Scientist: The target is a CENP-V/GFA domain-containing protein, with this sequence: MSERNLPMQGGCRCGQVRLKVSAPPLLTMACHCTGCQKMTASAYSLSAAIPSEGFEVTKGEPVIGGLHGVTKHYFCPHCMSWMFTRPEGMDWFVNLRVTMLDDASWFTPFIETWTSEKLAFAETGAMHSYAALPEMQAYEGLVKEYMGRE

The starting minibinder is: GDEEEEELEAAYEAMSPKEKRAYIAAMYLASAQFMQELQKRFKGKSDETLEKINKEYVRAAKKLAIEHIKAGKSGSSYLEAAKEELLKLFEKYQ

Backbone model:
């Protein structure tokens, strides 16, 4: 993602919750897991890991839904757009659902995860594919490669 | 927080922009590691127990990230040290 796209604005389908992104992502992802399929009613979720210093809810009050242990998924309380995800107590980044941005045309998933659960037709164009999740020793290199590409 | 938390925040704020980006990336990786290990080891534990583990792990991960950045150590060295702390916490709260 080019820094020339910053800052980026976004919001839910109905407009009641708005957000602003002012830092480049650490990594971009498509997740094929069945949980993401159910939460999106689609083939996969699309996300960007955004440093919290560059993420702000600028209007409205998102609500928490879809609890998975310490993972908190945030939604618009009116239109139920799934907007972002944050692990409990981990306040240095968010996983933004990138289609909440007013302009997501810059987005390409750098990695895709849980391809073992993907719908057969679903192709993302991701540079790196994982049947489940990357091994932890690979994650550091992926983040560095992504951030070096812009 | 307490005085230790204030020291950690001050250490972060004193970092260069490059160091701050490395710190945030390290903390992101530590979070991914937590989620993977949680799925392997703590299915069925109470939310209260998971919250305690999460808080203690986050504090340890912050200290390790600062230490590794100051020492010029690799991210894989950081993640191994953080994993060791996480496994101790799973054992403590068994």
């Amino acid at each position: 993602m080019s820094e020339r796209n910053l800052p980026m604005q976004g919001g839910c389908r109905c407009g009641q919750v708005r957000l602003k992104v002012s830092a480049p992502p650490l990594l971009t992802m498509a997740c094929h897991c069945t949980g993401c399929q159910k939460m999106t009613a689609s083939a996969y979720s699309l996300s960007a890991a955004i440093p919290s210093e560059g993420f702000e809810v600028t209007k409205g009050e998102p609500v928490i839904g879809g609890l998975h242990g310490v993972t908190k998924h945030y939604f618009c309380p009116h239109c139920m757009s799934w907007m972002f995800t944050r692990p409990e107590g981990m306040d240095w980044f968010v996983n933004l659902r990138v289609t909440m941005l007013d302009d997501a045309s810059w987005f390409t998933p750098f990695i895709e995860t849980w391809t073992s659960e993907k719908l057969a037709f679903a192709e993302t164009g991701a540079m790196h594919s994982y049947a489940a999740l990357p091994e932890m020793q690979a994650y550091e290199g992926l983040v560095k490669e992504y951030m070096g590409r812009e | 927080g307490d005085e230790e938390e204030e020291e950690l925040e001050a250490a972060y704020e004193a970092m260069s922009p490059k160091e701050k980006r490395a710190y945030i990336a390290a903390m992101y990786l530590a979070s991914a590691q937590f989620m993977q290990e949680l799925q392997k080891r703590f299915k069925g534990k109470s939310d209260e127990t998971l919250e305690k583990i999460n808080k203690e792990y986050v504090r340890a991960a912050k200290k390790l990230a600062i230490e590794h950045i100051k020492a010029g150590k690799s991210g894989s060295s950081y993640l191994e040290a953080a994993k060791e702390e996480l496994l101790k916490l799973f054992e403590k709260y068994q």

Colleague: Every structure and outcome here is a model's prediction, with no laboratory measurement behind it.

Scientist: Summarise what N54→I in the binder does to binding.

Colleague: Predicted binding is greatly enhanced. In the binder's third helix, N54 hydrogen-bonds to the backbone of target E88. Isoleucine gives that up and rests against target V70, while binder L50 also reaches V70 and binder L79 meets target E140. A nonpolar side chain probably suits the surface around that valine better than an amide does. This mutant becomes the current lead.

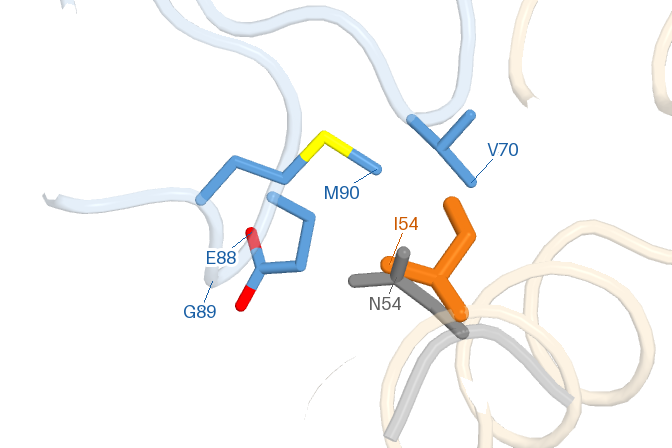
N54→I, with the old side chain in gray, the new one in orange, and target V70, E88, G89 and M90 in blue. Throughout, dashed lines are the polar contacts of just the one model drawn; the text counts only contacts that most of the models share.

Scientist: How would L86→F change engagement with the target?

Colleague: It leaves predicted engagement about the same. L86, in the binder's fourth helix, has no consistent contact with the target. The larger phenylalanine reaches target M136, but other binder residues already touch that methionine, which may be why it adds little. The current lead keeps L86.

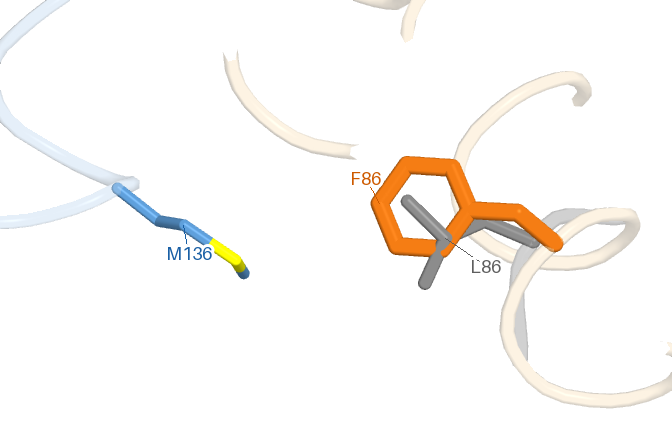
L86→F, shown with target M136.

Scientist: If I dropped E51→R from the panel, would I miss a better binder?

Colleague: Yes, it is predicted to bind better. E51, in the binder's third helix, forms a salt bridge with target K72 but also lies near the like charge of target E88. Arginine gives up the K72 bridge, lies against E88 and pairs with it instead. Binder I54 also gains contact with target G89. Turning a repulsion into an attraction is the likely benefit. The current lead now carries both N54→I and E51→R.

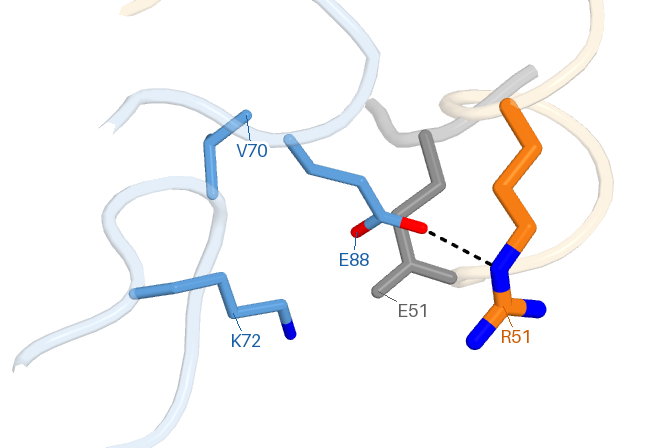
E51→R, shown with target V70, K72 and E88.

Scientist: Is A32→I worse at binding than the current lead?

Colleague: No, it is predicted to be roughly equivalent. A32, in the binder's second helix, sits against target M136 and Y139. Isoleucine touches the same residues, while binder Y28 loses its packing with Y139. The extra bulk fits but finds no new partner, so alanine stays.

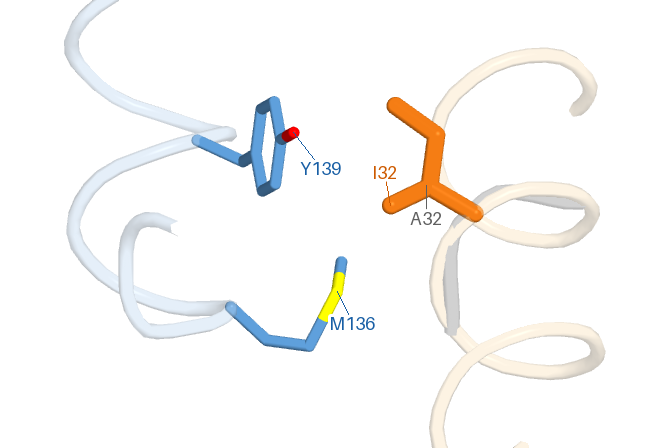
A32→I, shown with target M136 and Y139.

Scientist: What is the consequence of Q33→F next door?

Colleague: Predicted binding is reduced. Both glutamine and phenylalanine lie against target M136. Elsewhere, binder I54 picks up target V70 and binder Y28 slips off target Y139. The previous mutant lost that same contact at no evident cost, so the contacts don't explain the decline well. The current lead keeps Q33.

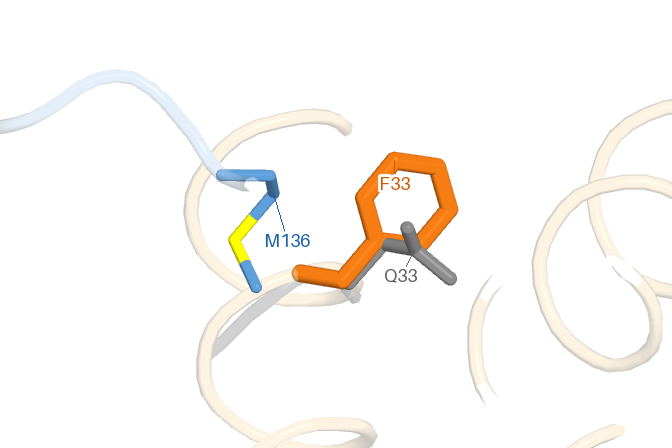
Q33→F, shown with target M136.

Scientist: How would D47→E affect engagement?

Colleague: Predicted engagement is essentially unchanged. D47, in the binder's third helix, has no lasting partner on the target. Glutamate is one carbon longer, enough to touch target H68 and hydrogen-bond to it. A polar bond at the rim of an interface competes with water, which could explain why it brings no clear gain. It isn't carried forward.

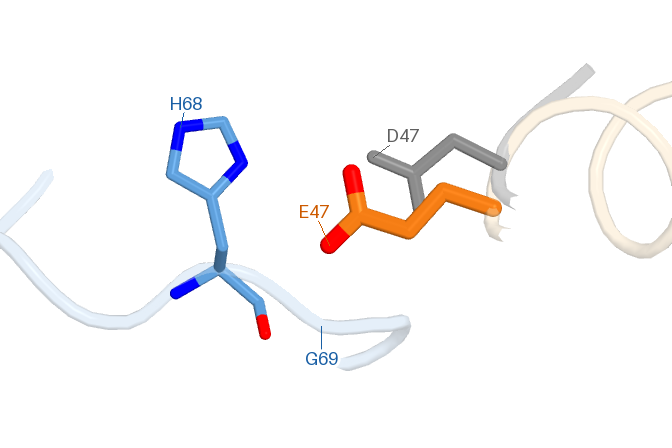
D47→E, shown with target H68 and G69.

Scientist: Would leaving out V58→A mean missing a better binder?

Colleague: No, predicted binding declines. V58, in the binder's third helix, nestles against target M90 and W92, and alanine reaches only W92. Binder S31 gains contacts with both, but binder A32 and Q36 lose target M136, and binder Y28 loses target Y139. Binder E5 also comes near the like charge of target D91. Valine's methyl groups seem to fill a space that helps seat the binder, so V58 stays.

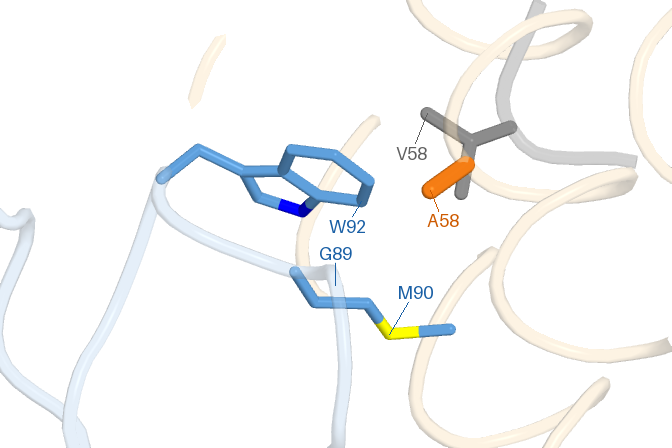
V58→A, shown with target G89, M90 and W92.

Scientist: Does V58→E bind less well than the current lead?

Colleague: Yes, it is predicted to be far worse. Like alanine, glutamate keeps target W92 and loses M90. Binder S31 and I54 gain contacts, but binder A25, Y28 and A32 come away from target M147, Y139 and M136, respectively. Placing a charge against a nonpolar patch means shedding water with no partner to compensate, which probably makes this costlier than shrinking the side chain. Valine is retained.

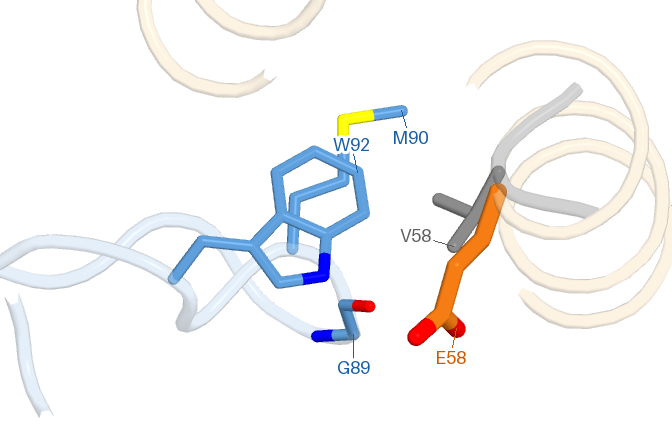
V58→E, shown with target G89, M90 and W92.

Scientist: Sum up the effect of A32→L.

Colleague: Predicted binding is about unaltered. Leucine touches target M136 and Y139, as alanine does, and binder Y28 again loses its packing with Y139. With isoleucine behaving the same way, the position appears to tolerate larger aliphatic side chains without rewarding them. The current lead is unchanged.

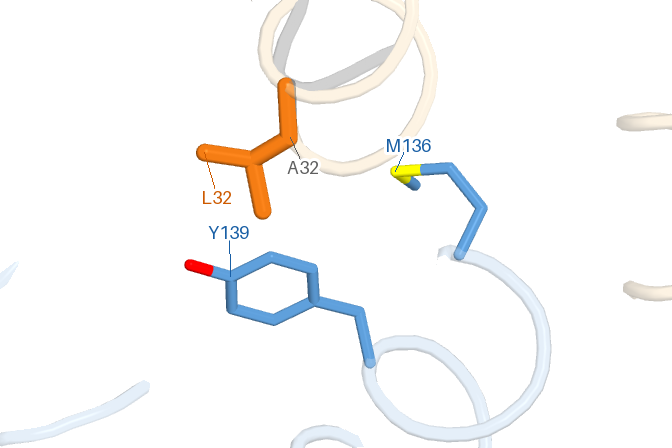
A32→L, shown with target M136 and Y139.

Scientist: What would S76→H do to engagement?

Colleague: It leaves predicted engagement much as it was. S76, in the binder's fourth helix, hydrogen-bonds to target E140 through its own backbone, and histidine preserves that bond. Farther off, binder R21 gains a salt bridge with target E150 and binder Y28 loses target L27. A bond made by the backbone can survive a side-chain swap, which probably explains the tolerance. Serine stays.

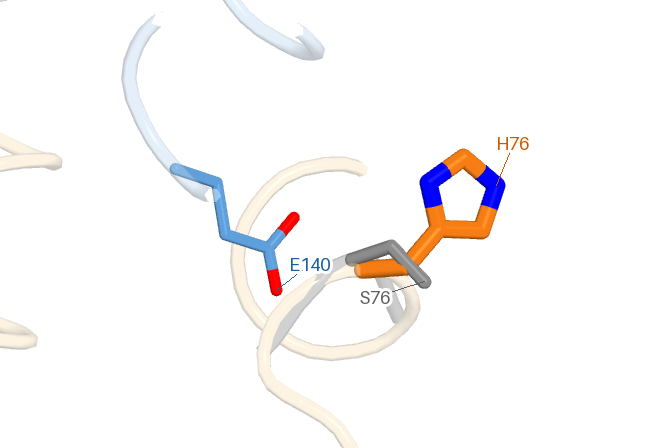
S76→H, shown with target E140.

Scientist: Would I overlook a better binder by skipping L50→M?

Colleague: No, it is expected to bind about the same. L50, in the binder's third helix, leans on target V70, and methionine does likewise. Binder L29 additionally touches target M136. The two side chains are nonpolar and similar in size, so either seems able to cover the valine. The current lead keeps leucine.

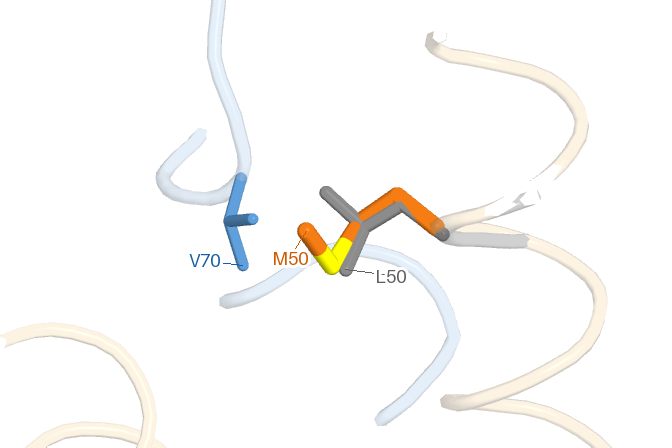
L50→M, shown with target V70.

Scientist: Is Y28→K a poorer binder than the current lead?

Colleague: Yes, much poorer in the prediction. From the binder's second helix, Y28 reaches into a pocket formed by target L26, L27, A49, F93, Y139 and V143, and hydrogen-bonds to Y139. Lysine retains only A49 and F93, and the binder settles in a different position. Binder A25, L29 and S31 lose target M147, E140 and F93, respectively. A slender, charged side chain is probably a poor replacement for a broad ring in such a hydrophobic site. Y28 stays.

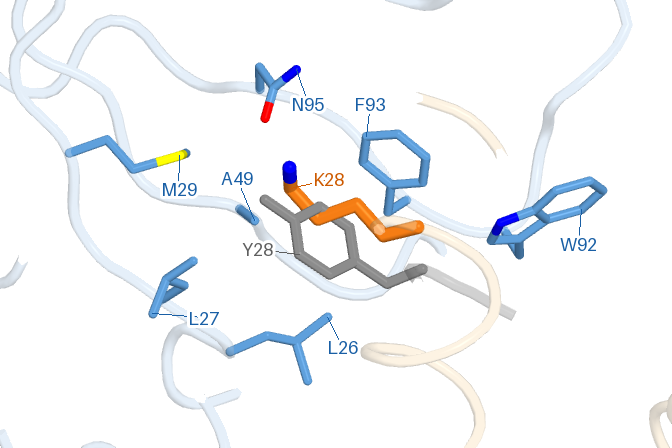
Y28→K, shown with target L26, L27, M29, A49, W92, F93 and N95.

Scientist: Summarise the binding consequence of M27→V.

Colleague: Predicted binding is sharply reduced. M27, in the binder's second helix, lies along target W92 and hydrogen-bonds to it through the binder's backbone. Valine still touches W92, but the bond disappears. Binder I54 gains target V70, while binder A32 loses target M136 and Y139, and binder Y28 loses Y139 too. A short, branched residue may not hold the helix against the tryptophan as flexible methionine does. We keep M27.

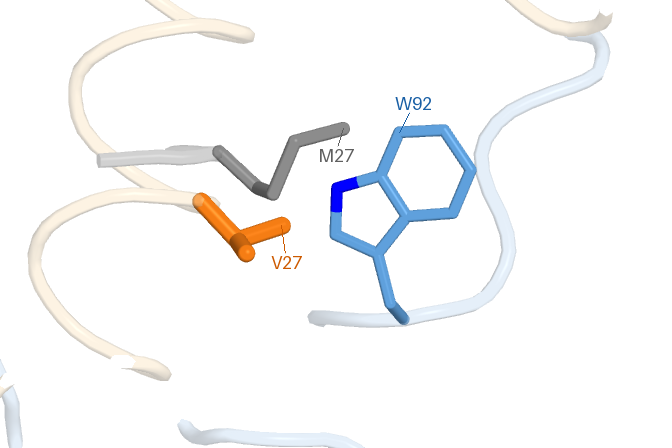
M27→V, shown with target W92.

Scientist: How does engagement respond to S76→D?

Colleague: It is predicted to stay about level. Aspartate keeps the backbone hydrogen bond to target E140, though it puts a negative charge near that glutamate. Any repulsion seems too mild to matter, perhaps because water screens it. The substitution isn't adopted.

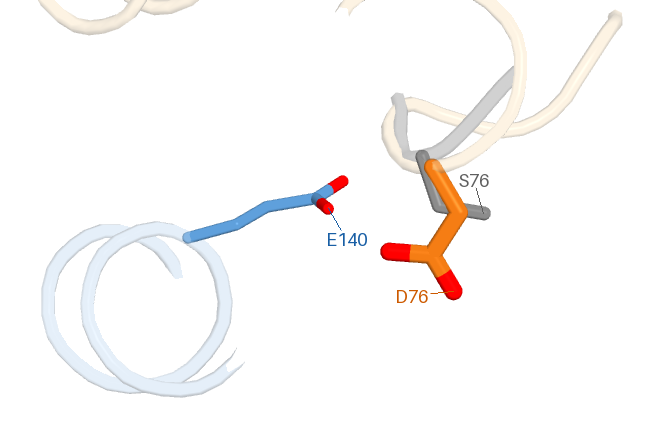
S76→D, shown with target E140.

Scientist: And if I omit S76→E, do I miss a better binder?

Colleague: No, its predicted binding is about the same. The backbone bond to target E140 persists, this time without a close approach of like charges. Serine, histidine, aspartate and glutamate all perform similarly, suggesting that the backbone does the work here. The current lead keeps S76.

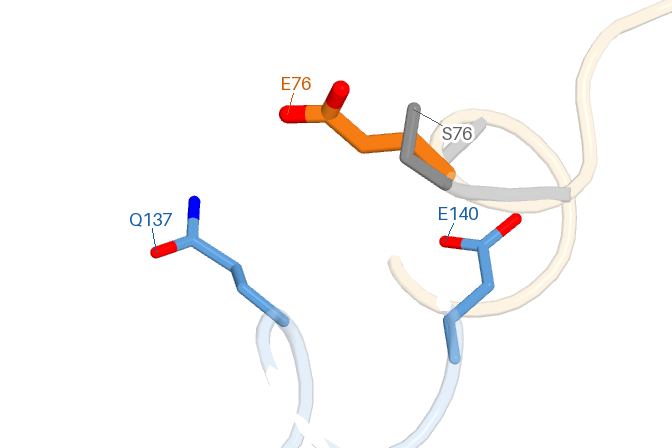
S76→E, shown with target Q137 and E140.

Scientist: Does M27→Y fall short of the current lead?

Colleague: Yes, it is predicted to bind far worse. Tyrosine touches target F93 as well as W92, but like valine it loses the backbone bond to W92. Binder S31 and M35 gain target M90, and binder Q33 bonds to the backbone of target M136. However, binder A25 loses target M147, and binder Y28 loses target Y139 and V143. Since a smaller and a larger residue both do badly, methionine's particular shape probably matters, and it stays.

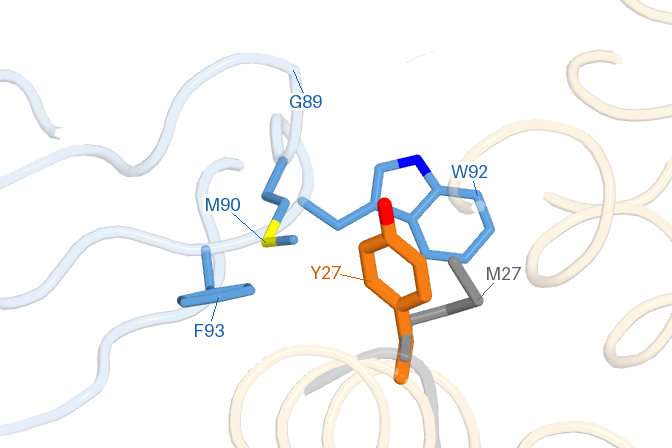
M27→Y, shown with target G89, M90, W92 and F93.

Scientist: What does R21→F mean for binding?

Colleague: Predicted binding is reduced. R21, in the binder's second helix, hydrogen-bonds to the backbone of target P24 and P25 and rests against target M147. Phenylalanine touches P24, L26 and M147 but cannot make those bonds. Binder S31 gains target M90 and W92, while binder Y28 loses target Y139 and V143, and binder A32 loses target M136. The loop's backbone carbonyls apparently favor a hydrogen-bond donor over more nonpolar surface. Arginine is kept.

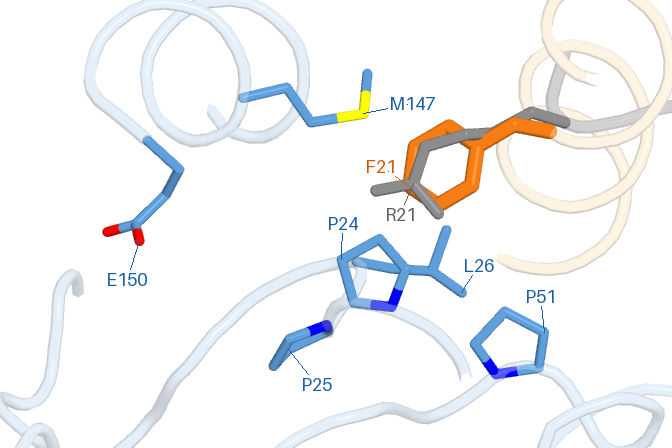
R21→F, shown with target P24, P25, L26, P51, M147 and E150.

Scientist: How would Y28→F change engagement with the target?

Colleague: It leaves predicted engagement about unchanged. Without the hydroxyl, both the hydrogen bond and the packing with target Y139 go, but the ring still meets target L26, L27, A49, F93 and V143. Binder L29 also gains target M136. Set beside lysine, this suggests that filling the pocket with a ring matters and the hydroxyl is dispensable. The current lead keeps tyrosine.

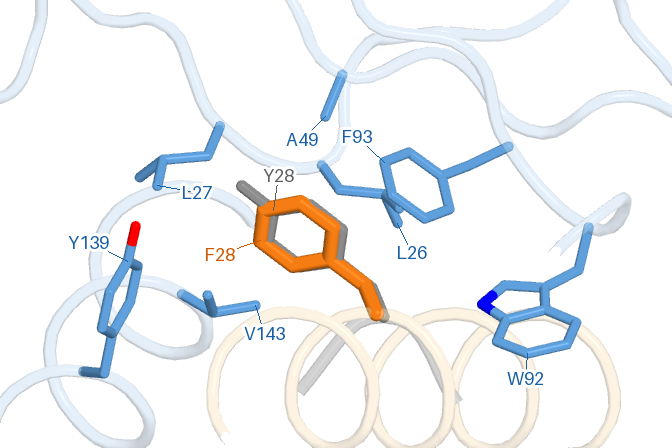
Y28→F, shown with target L26, L27, A49, W92, F93, Y139 and V143.

Scientist: Which design comes out best overall?

Colleague: The one carrying N54→I and E51→R. It is predicted to bind far better than the starting design, and its interface is modelled with confidence. Its sequence is: GDEEEEELEAAYEAMSPKEKRAYIAAMYLASAQFMQELQKRFKGKSDETLRKIIKEYVRAAKKLAIEHIKAGKSGSSYLEAAKEELLKLFEKYQ

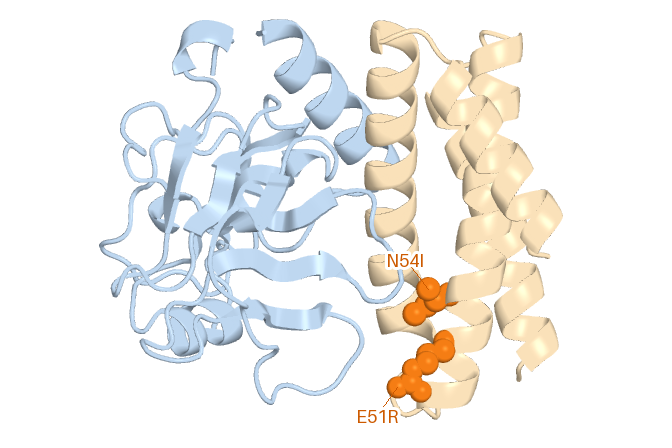
The final complex, with the target in pale blue, the binder in pale orange and the side chains that differ from the start as orange spheres.

Scientist: So what does this target want from a binder?

Colleague: The predictions favor a hydrophobic center with well-matched polar groups around it. On the binder's second helix, position 28 wants an aromatic ring, tyrosine or phenylalanine, for the pocket around target L26, A49 and F93. Position 27 does best with methionine against target W92, and position 21 with arginine bonding to the backbone of target P24 and P25.

On the third helix, they favor valine at 58 against target M90 and W92, nonpolar isoleucine at 54 near target V70 and G89, and a positive arginine at 51 facing target E88. Binder positions 32, 47, 50, 76 and 86 accept the alternatives tried without clear benefit.

They disfavor charges at the hydrophobic binder positions 28 and 58, shrinking V58, replacing M27 with valine or tyrosine, and phenylalanine at 21 or 33. Extra contacts alone are a poor guide, since several mutants gain them while predicted binding stays level or falls.